# Substitutions in a helical minibinder against RsfS

Target, ribosomal silencing factor RsfS from Halobacteroidaceae: MELGDVETNKLAKKIASAAAKKAEDLLVLDMREITTLADYFIICSGSSTPHVRAILNAIGDDLEEEVRPVRKEGTDNNRWIVLDYADVIVHIFHQEEREHYNLEKLWGDAKEVSWQDL

Starting binder, 92 residues: LEELLAELERRRRRLIEMSQQLPIQMQPRIDELDKKEKDDDDDDDDDDDENEAIIRLLKTLIRLYARRYRMVQYKIEENDRLYEMVKEALNQ

The site on the target comprised an acidic loop region (Thr35 to Asp39, with Ala86 and Asp87), strands carrying Arg71, Glu73, Trp80, Asp84 and Ile89, and a helical patch around Tyr101 and Trp107. The binder's helix 2 lay across these, while helix 1 reached the target's Thr36.

Nothing was measured in a lab, and all structures and outcomes were computed. Each variant was compared with the reference, the best design up to that point. Residues belong to the binder unless assigned to the target.

## The middle of helix 2 and its neighbors

Thr60Met + Arg67Glu moved predicted binding downward. Thr60 had rested against the target's Trp80, and Arg67 had formed a salt bridge with the target's Asp84. The variant could not be placed reliably, so its contacts were unknown. Glutamate may have been repelled by that aspartate, or methionine may have crowded the tryptophan.

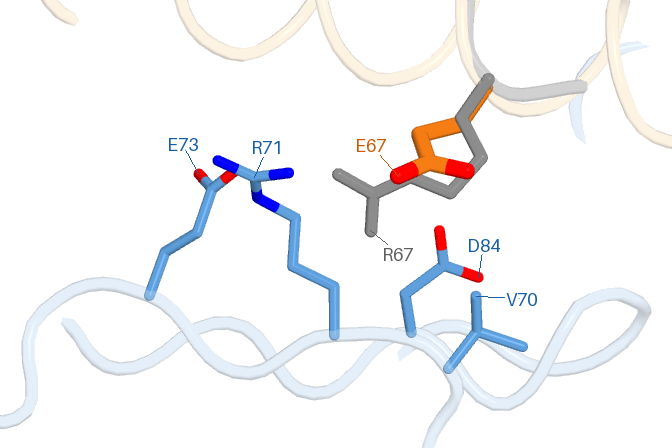
Arg67Glu overlaid on the reference pose near target Arg71 and Asp84, with old side chains gray, new ones orange and target residues blue. Only one of the repeated predictions is pictured each time, with dashes for its possible hydrogen bonds; the discussion ignores those that don't recur across predictions.

The binder with Ala53Gln + Arg63Asn was predicted to underperform the reference. Ala53 had sat against the target's Tyr101, and Arg63 had paired with the target's Glu73. No dependable pose emerged, but glutamine needs more room than alanine, and neutral asparagine cannot form a salt bridge.

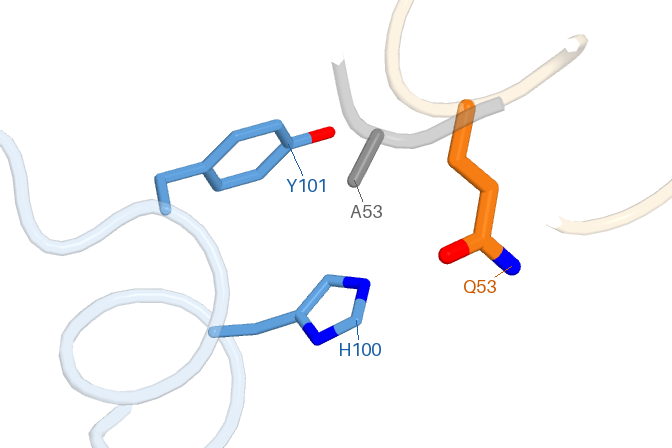
Ala53Gln overlaid on the reference pose beside target His100 and Tyr101.

Leu64Ala + Arg68Tyr was a weaker binder in the prediction. Leu64 had nestled among the target's Leu37, Asp84 and Ile89. Arg68 had bridged the target's Asp39 and Asp87 and hydrogen-bonded to the backbone of its Thr36 and Leu37. The pose became uncertain, plausibly because alanine filled less space and tyrosine offered the aspartates no positive charge.

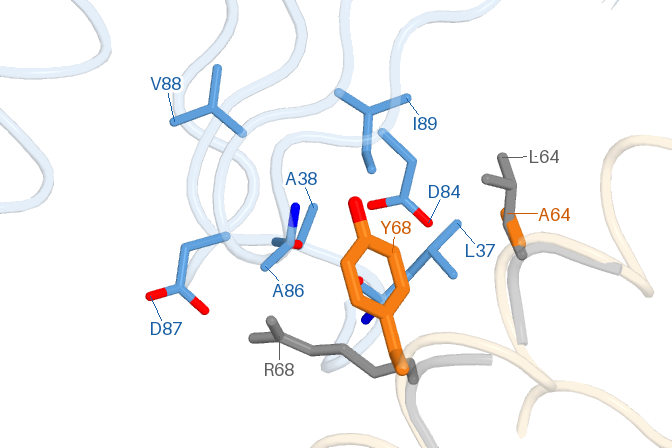
Leu64Ala + Arg68Tyr overlaid on the reference pose among target Leu37, Asp84, Asp87 and Ile89.

The short version for Arg13Tyr + Met18Gln + Leu64Thr: likely much worse binding. Arg13 had made no lasting contact, Met18 had leaned on the target's Thr36, and Leu64 had sat by the target's Leu37 and Ile89. Both contacting residues became more polar, but without a settled pose the loss could not be traced to any one substitution.

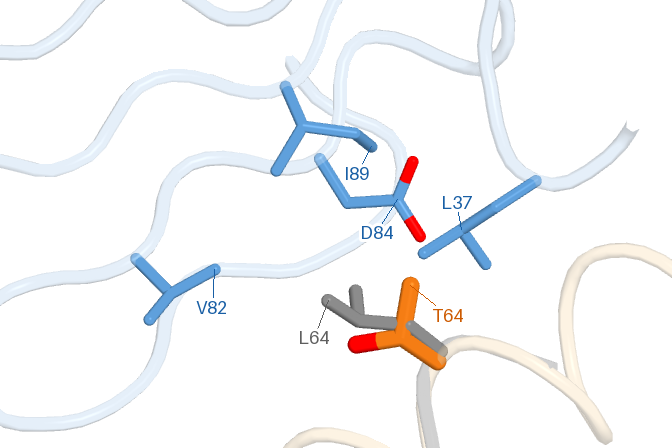
Leu64Thr overlaid on the reference pose near target Leu37, Val82, Asp84 and Ile89.

For Arg63Lys + Arg67Gln, computed binding went down. The arginines had paired with the target's Glu73 and Asp84, respectively. Lysine kept a charge with different geometry, while glutamine gave it up. Either might have mattered, and the docking was too uncertain to say.

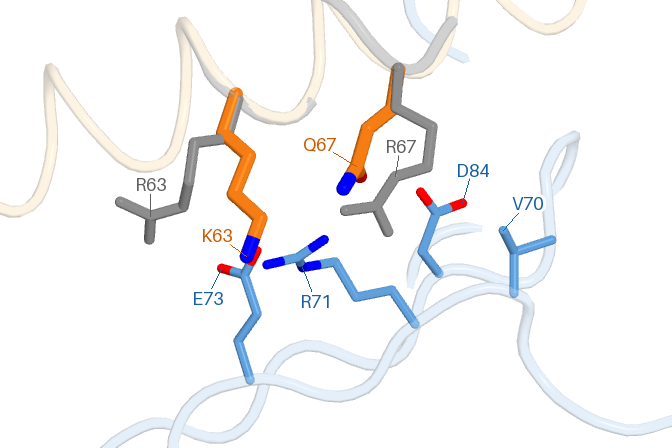
Arg63Lys + Arg67Gln overlaid on the reference pose near target Arg71, Glu73 and Asp84.

Arg56Asp + Arg68Gln fell far short of the reference in modelled binding, with no trustworthy pose. Arg56 had only grazed the target's Trp80 and Tyr101. Arg68 was the likelier source of the loss, since glutamine can donate hydrogen bonds but cannot balance the charge of the target's Asp39 and Asp87.

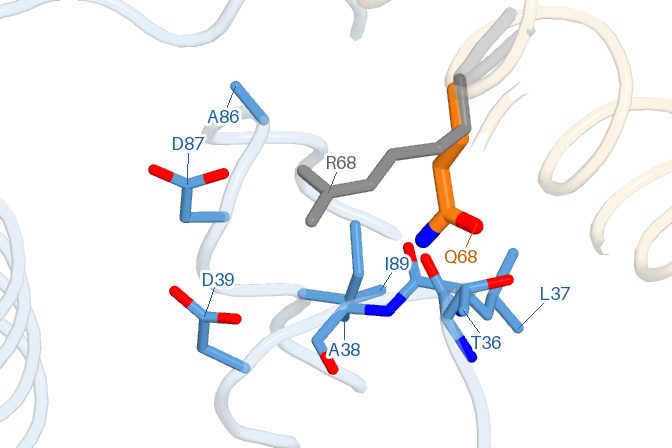
Arg68Gln overlaid on the reference pose near target Thr36, Asp39 and Asp87.

As a variant of the reference, Arg56Leu + Arg67Glu was a weaker predicted binder. Leucine replaced a marginal contact beside the target's aromatic rings, and glutamate again replaced the partner of the target's Asp84. The pose was unresolved, but a second loss with Arg67Glu suggested that negative charge suited this spot poorly.

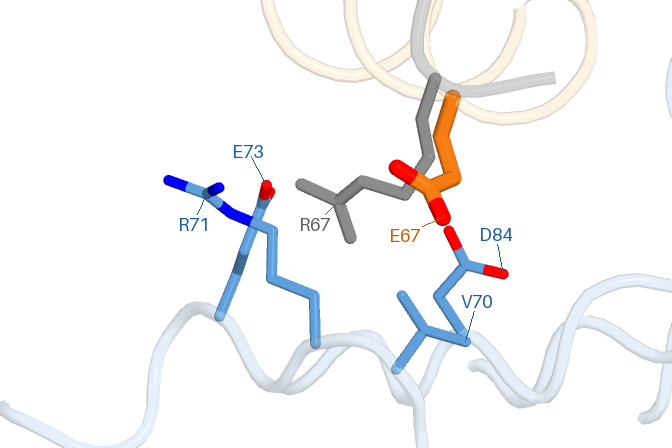
Arg67Glu overlaid on the reference pose near target Val70, Arg71, Glu73 and Asp84.

## The aromatic patch and the acidic loops

For Leu22His + Ala53Val + Leu57Trp, the likely result was no change in binding. His22 kept leucine's contact with the target's Thr36 and added a hydrogen bond, while Val53 stayed against the target's Tyr101. Leu57 had touched the target's Trp80 and Tyr101, whereas Trp57 left that tyrosine and spread over the target's Trp80, His91, Leu103, Leu106 and Trp107.

Elsewhere, Tyr65 gained a hydrogen bond to the target's Thr35, and Thr60 lost touch with the target's Trp80. The patch evidently had room for a large ring, but gains and losses may have cancelled. The starting design remained the reference.

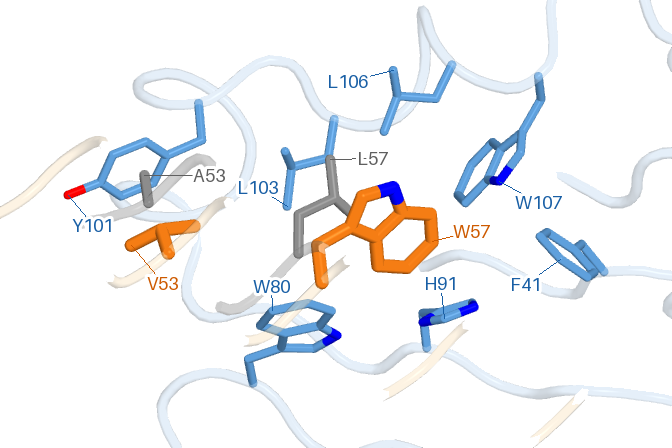
Ala53Val + Leu57Trp near target Trp80, His91, Tyr101, Leu103, Leu106 and Trp107.

Tyr65Ser + Arg68Asn + Met71Ile sent predicted binding sharply downward. Tyr65 had covered the target's Leu37, and Met71 had just brushed the target's Ala86. No firm pose was found. Serine presumably left the leucine exposed, and asparagine lacked both the reach and the charge of Arg68.

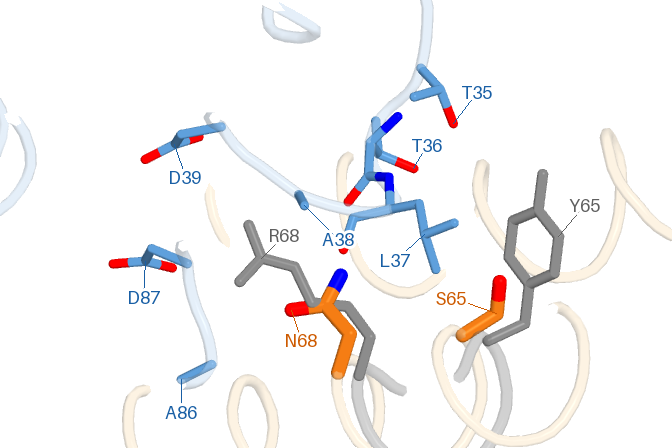
Tyr65Ser + Arg68Asn overlaid on the reference pose near target Leu37, Asp39 and Asp87.

The binder with Arg11Asn + Glu17Asp + Lys75Arg was expected to outbind the reference. Positions 11 and 17, in helix 1, had no steady target contact before or after. Lys75, farther along helix 2, had hardly reached the target's Asp87, whereas Arg75 formed a salt bridge with it. Arginine's broad guanidinium group pairs well with a carboxylate, making this the most visible explanation, though it was not tested alone. All three substitutions entered the new reference.

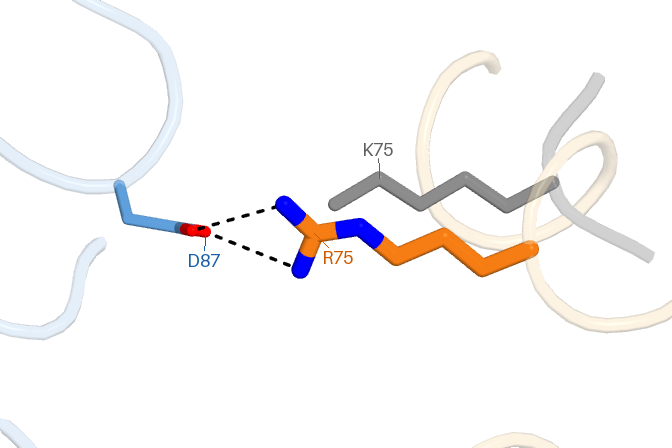
Lys75Arg beside target Asp87.

Leu22Tyr + Ala53Val was a far weaker binder by computation, and its placement was unreliable. Leu22 had lain against the target's Thr36, and Ala53 against the target's Tyr101. Val53 had appeared earlier without a net loss, which cast suspicion on the bulky Tyr22, although the accompanying residues differed.

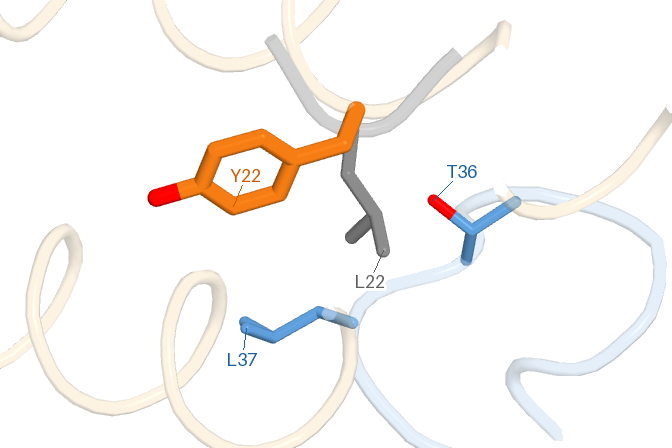
Leu22Tyr overlaid on the reference pose beside target Thr36 and Leu37.

In brief, Leu64Ser + Arg75Met likely bound much worse. Serine offered little surface where Leu64 had met the target's Leu37 and Ile89, and methionine could not keep the new salt bridge to the target's Asp87. With no convincing pose, the two effects could not be separated.

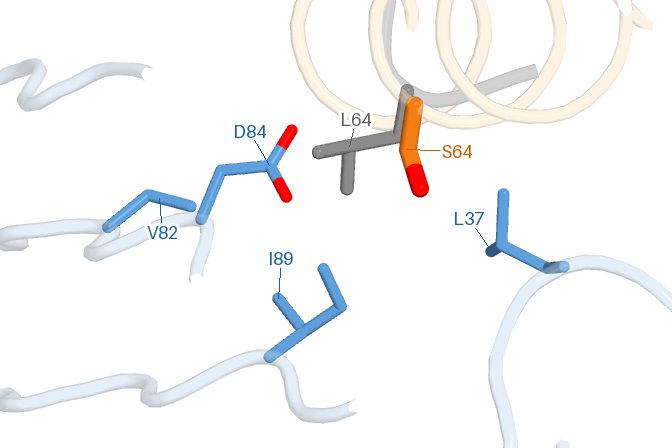
Leu64Ser overlaid on the reference pose near target Leu37, Val82, Asp84 and Ile89.

With Ser19Glu + Arg68Lys, modelled binding dropped steeply and the pose was doubtful. Ser19 had no stable target contact. Lysine preserved the charge at 68, but its compact amino group probably could not span the target's Asp39, Asp87 and loop backbone as arginine had. An acid added in helix 1 may also have contributed.

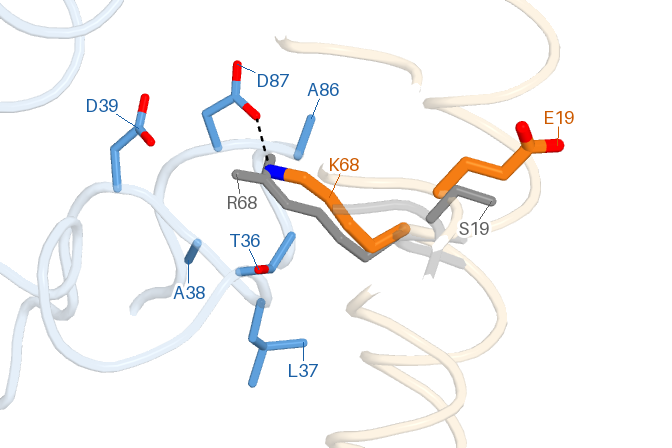
Ser19Glu + Arg68Lys with target Thr36, Leu37, Asp39, Ala86 and Asp87.

## Along the strands and back to the Thr36 loop

The binder with Arg67Gln + Met71Leu + Arg75His was predicted to trail the reference badly. In this reference, Arg67 had paired with the target's Asp84 and hydrogen-bonded to the backbone of the target's Ala86, a residue Met71 also touched. Histidine, shorter and mostly neutral, was unlikely to replace Arg75 opposite the target's Asp87. Several contacts were at stake together, and no clear pose survived.

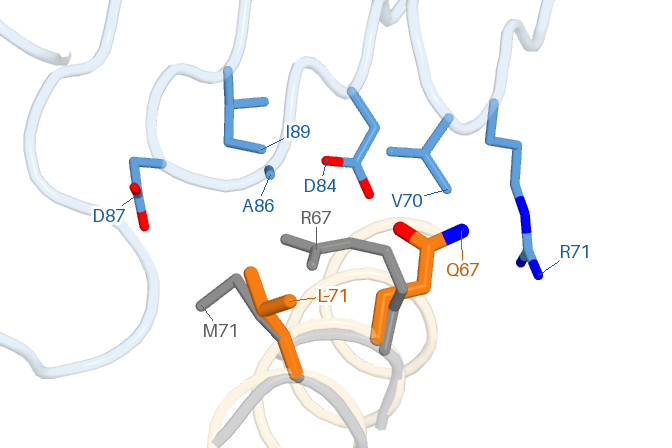
Arg67Gln + Met71Leu overlaid on the reference pose near target Asp84, Ala86 and Asp87.

Leu57Gln + Arg63Gln came out as a much weaker predicted binder, without a credible docking. Glutamine put a polar amide where Leu57 had met the target's Trp80 and Tyr101, and removed the charge that Arg63 had presented to the target's Glu73. Both were plausible costs.

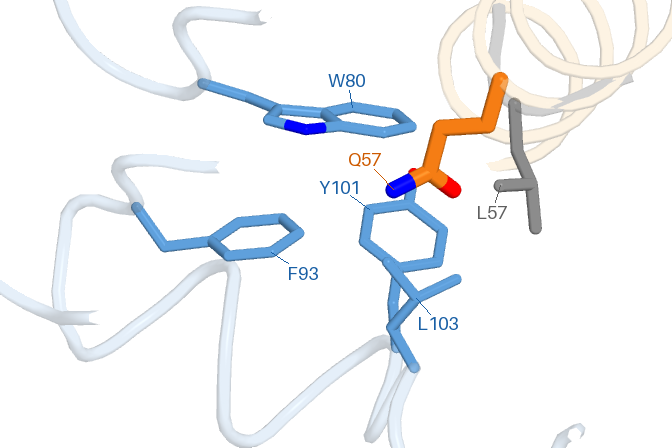
Leu57Gln overlaid on the reference pose near target Trp80, Phe93, Tyr101 and Leu103.

The short version for Thr60Val + Arg67Thr: likely better binding. Valine kept threonine's shape against the target's Trp80, with a methyl replacing the hydroxyl. Thr67 still touched the target's Val70 and Asp84, but gave up the salt bridge and the hydrogen bond to the target's Ala86. Arg63 settled against the target's Arg71, while Leu57 lost contact with the target's Trp80.

The bridge to the target's Asp84 was therefore dispensable here. A more hydrophobic residue at 60, or a compact neutral one near the target's positive Arg71, may have outweighed its loss. The pair was carried forward.

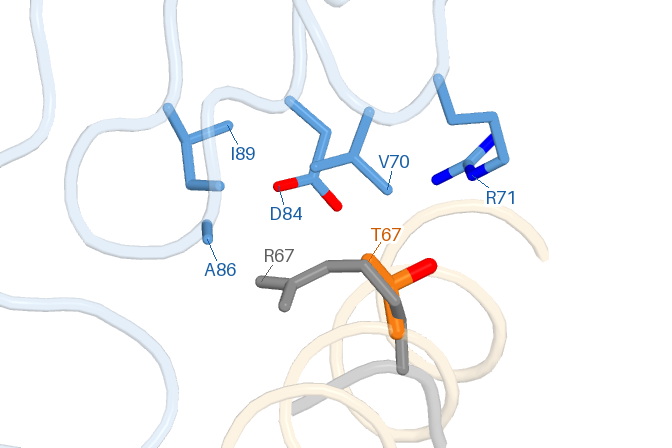
Arg67Thr among target Val70, Arg71, Asp84, Ala86 and Ile89.

Leu22Gln + Asn79Arg pushed computed binding far down. Leu22 had rested on the target's Thr36, while Asn79 had no regular partner. Losing nonpolar contact at 22 might have hurt, but polar histidine had been tolerated there in other company, and the uncertain pose left the result unexplained.

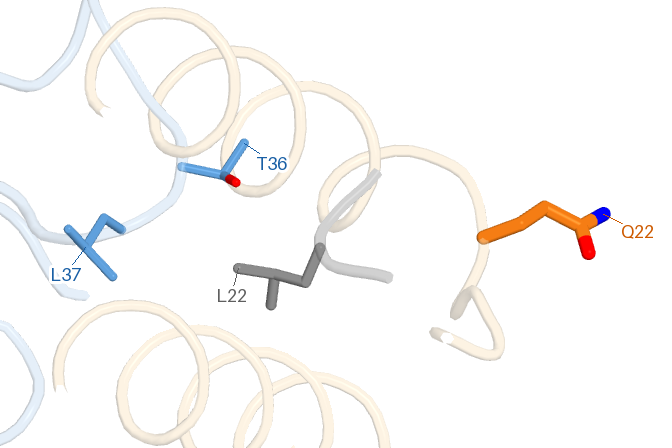
Leu22Gln overlaid on the reference pose beside target Thr36 and Leu37.

The binder with Tyr65Arg + Arg68Tyr was expected to perform far below the reference. It docked differently. Arg65 lost tyrosine's contact with the target's Leu37, and Tyr68 lay against the target's Leu37, Phe41 and His91, hydrogen-bonding to the histidine. The salt bridges and backbone bonds of Arg68 were gone, suggesting that they had helped fix the binder's orientation.

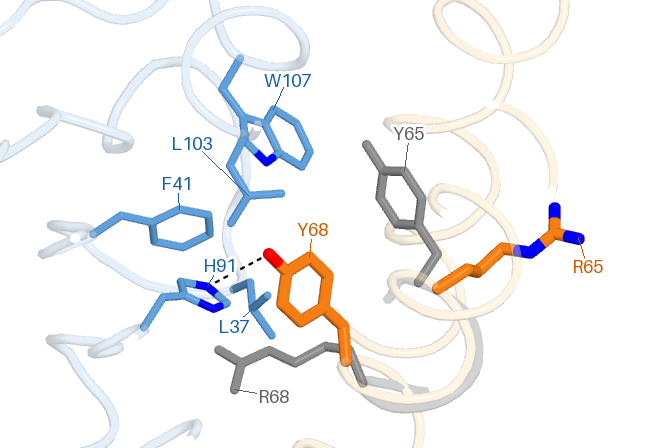
Tyr65Arg + Arg68Tyr near target Leu37, Phe41 and His91, with the old binder overlaid on the new pose.

As a variant of the reference, Gln25Glu + Leu64Thr was a far stronger predicted binder. Glu25, in helix 1, kept glutamine's hydrogen bonds to the target's Thr35 and Thr36, added closer contact with the former, and bonded to the backbone of the latter. Thr64 still touched the target's Leu37 and Ile89 but traded contact with the target's Asp84 for a hydrogen bond to its Arg71. Thr67 also bonded to that arginine, while Arg68 gained contact with the target's Ala38 and lost its backbone bond to the target's Leu37.

Both substitutions were kept. Leu64Thr had earlier appeared in a much poorer variant, with different partners and Arg67 still present. Its value may thus have depended on context, and Glu25 could equally have driven the gain.

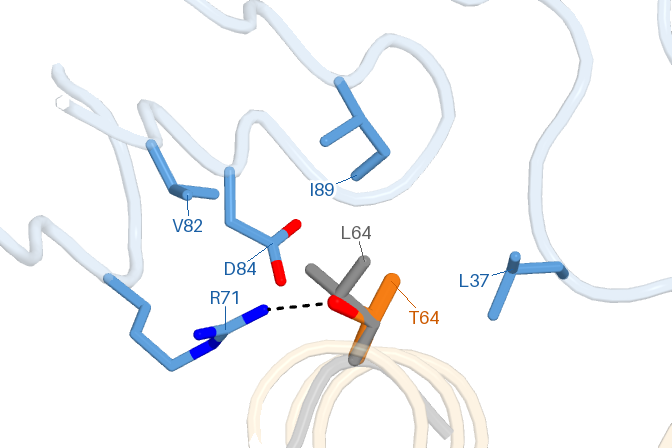
Leu64Thr among target Leu37, Arg71, Val82, Asp84 and Ile89.

## The whole interface

The best design combined Arg11Asn + Glu17Asp + Gln25Glu + Thr60Val + Leu64Thr + Arg67Thr + Lys75Arg. It had a confidently modelled interface and was predicted to bind far better than the start.

Final binder: LEELLAELERNRRRLIDMSQQLPIEMQPRIDELDKKEKDDDDDDDDDDDENEAIIRLLKVLIRTYATRYRMVQYRIEENDRLYEMVKEALNQ

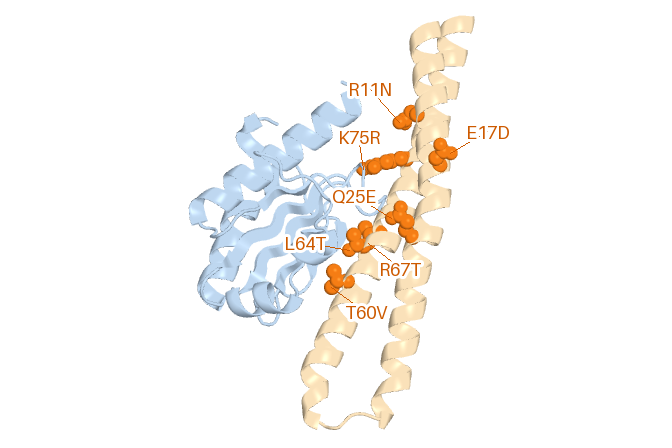
The final complex, with the target pale blue, the binder pale orange and side chains differing from the start as orange spheres.

No substitution was tested alone, so the lessons rested on combinations. At the target's acidic loops, the predictions favored Arg68 for Asp39, Asp87 and the backbone, supported by Arg75. Along the target's strands, they favored threonines at 64 and 67, both bonding to Arg71, and Arg63 opposite Glu73. The target's aromatic patch suited nonpolar side chains: Ala53 and Leu57 at Tyr101, and Val60 at Trp80. The target's Thr35 to Leu37 stretch was best served by Glu25 as a hydrogen-bond acceptor, with Leu22 and Tyr65 as nonpolar cover.

The predictions disfavored every variant that replaced Arg63, Tyr65, Arg68 or Arg75, even with lysine at 63 or 68. They also went against those carrying glutamate or glutamine at 67, alanine or serine at 64, glutamine at 53 or 57, and tyrosine or glutamine at 22.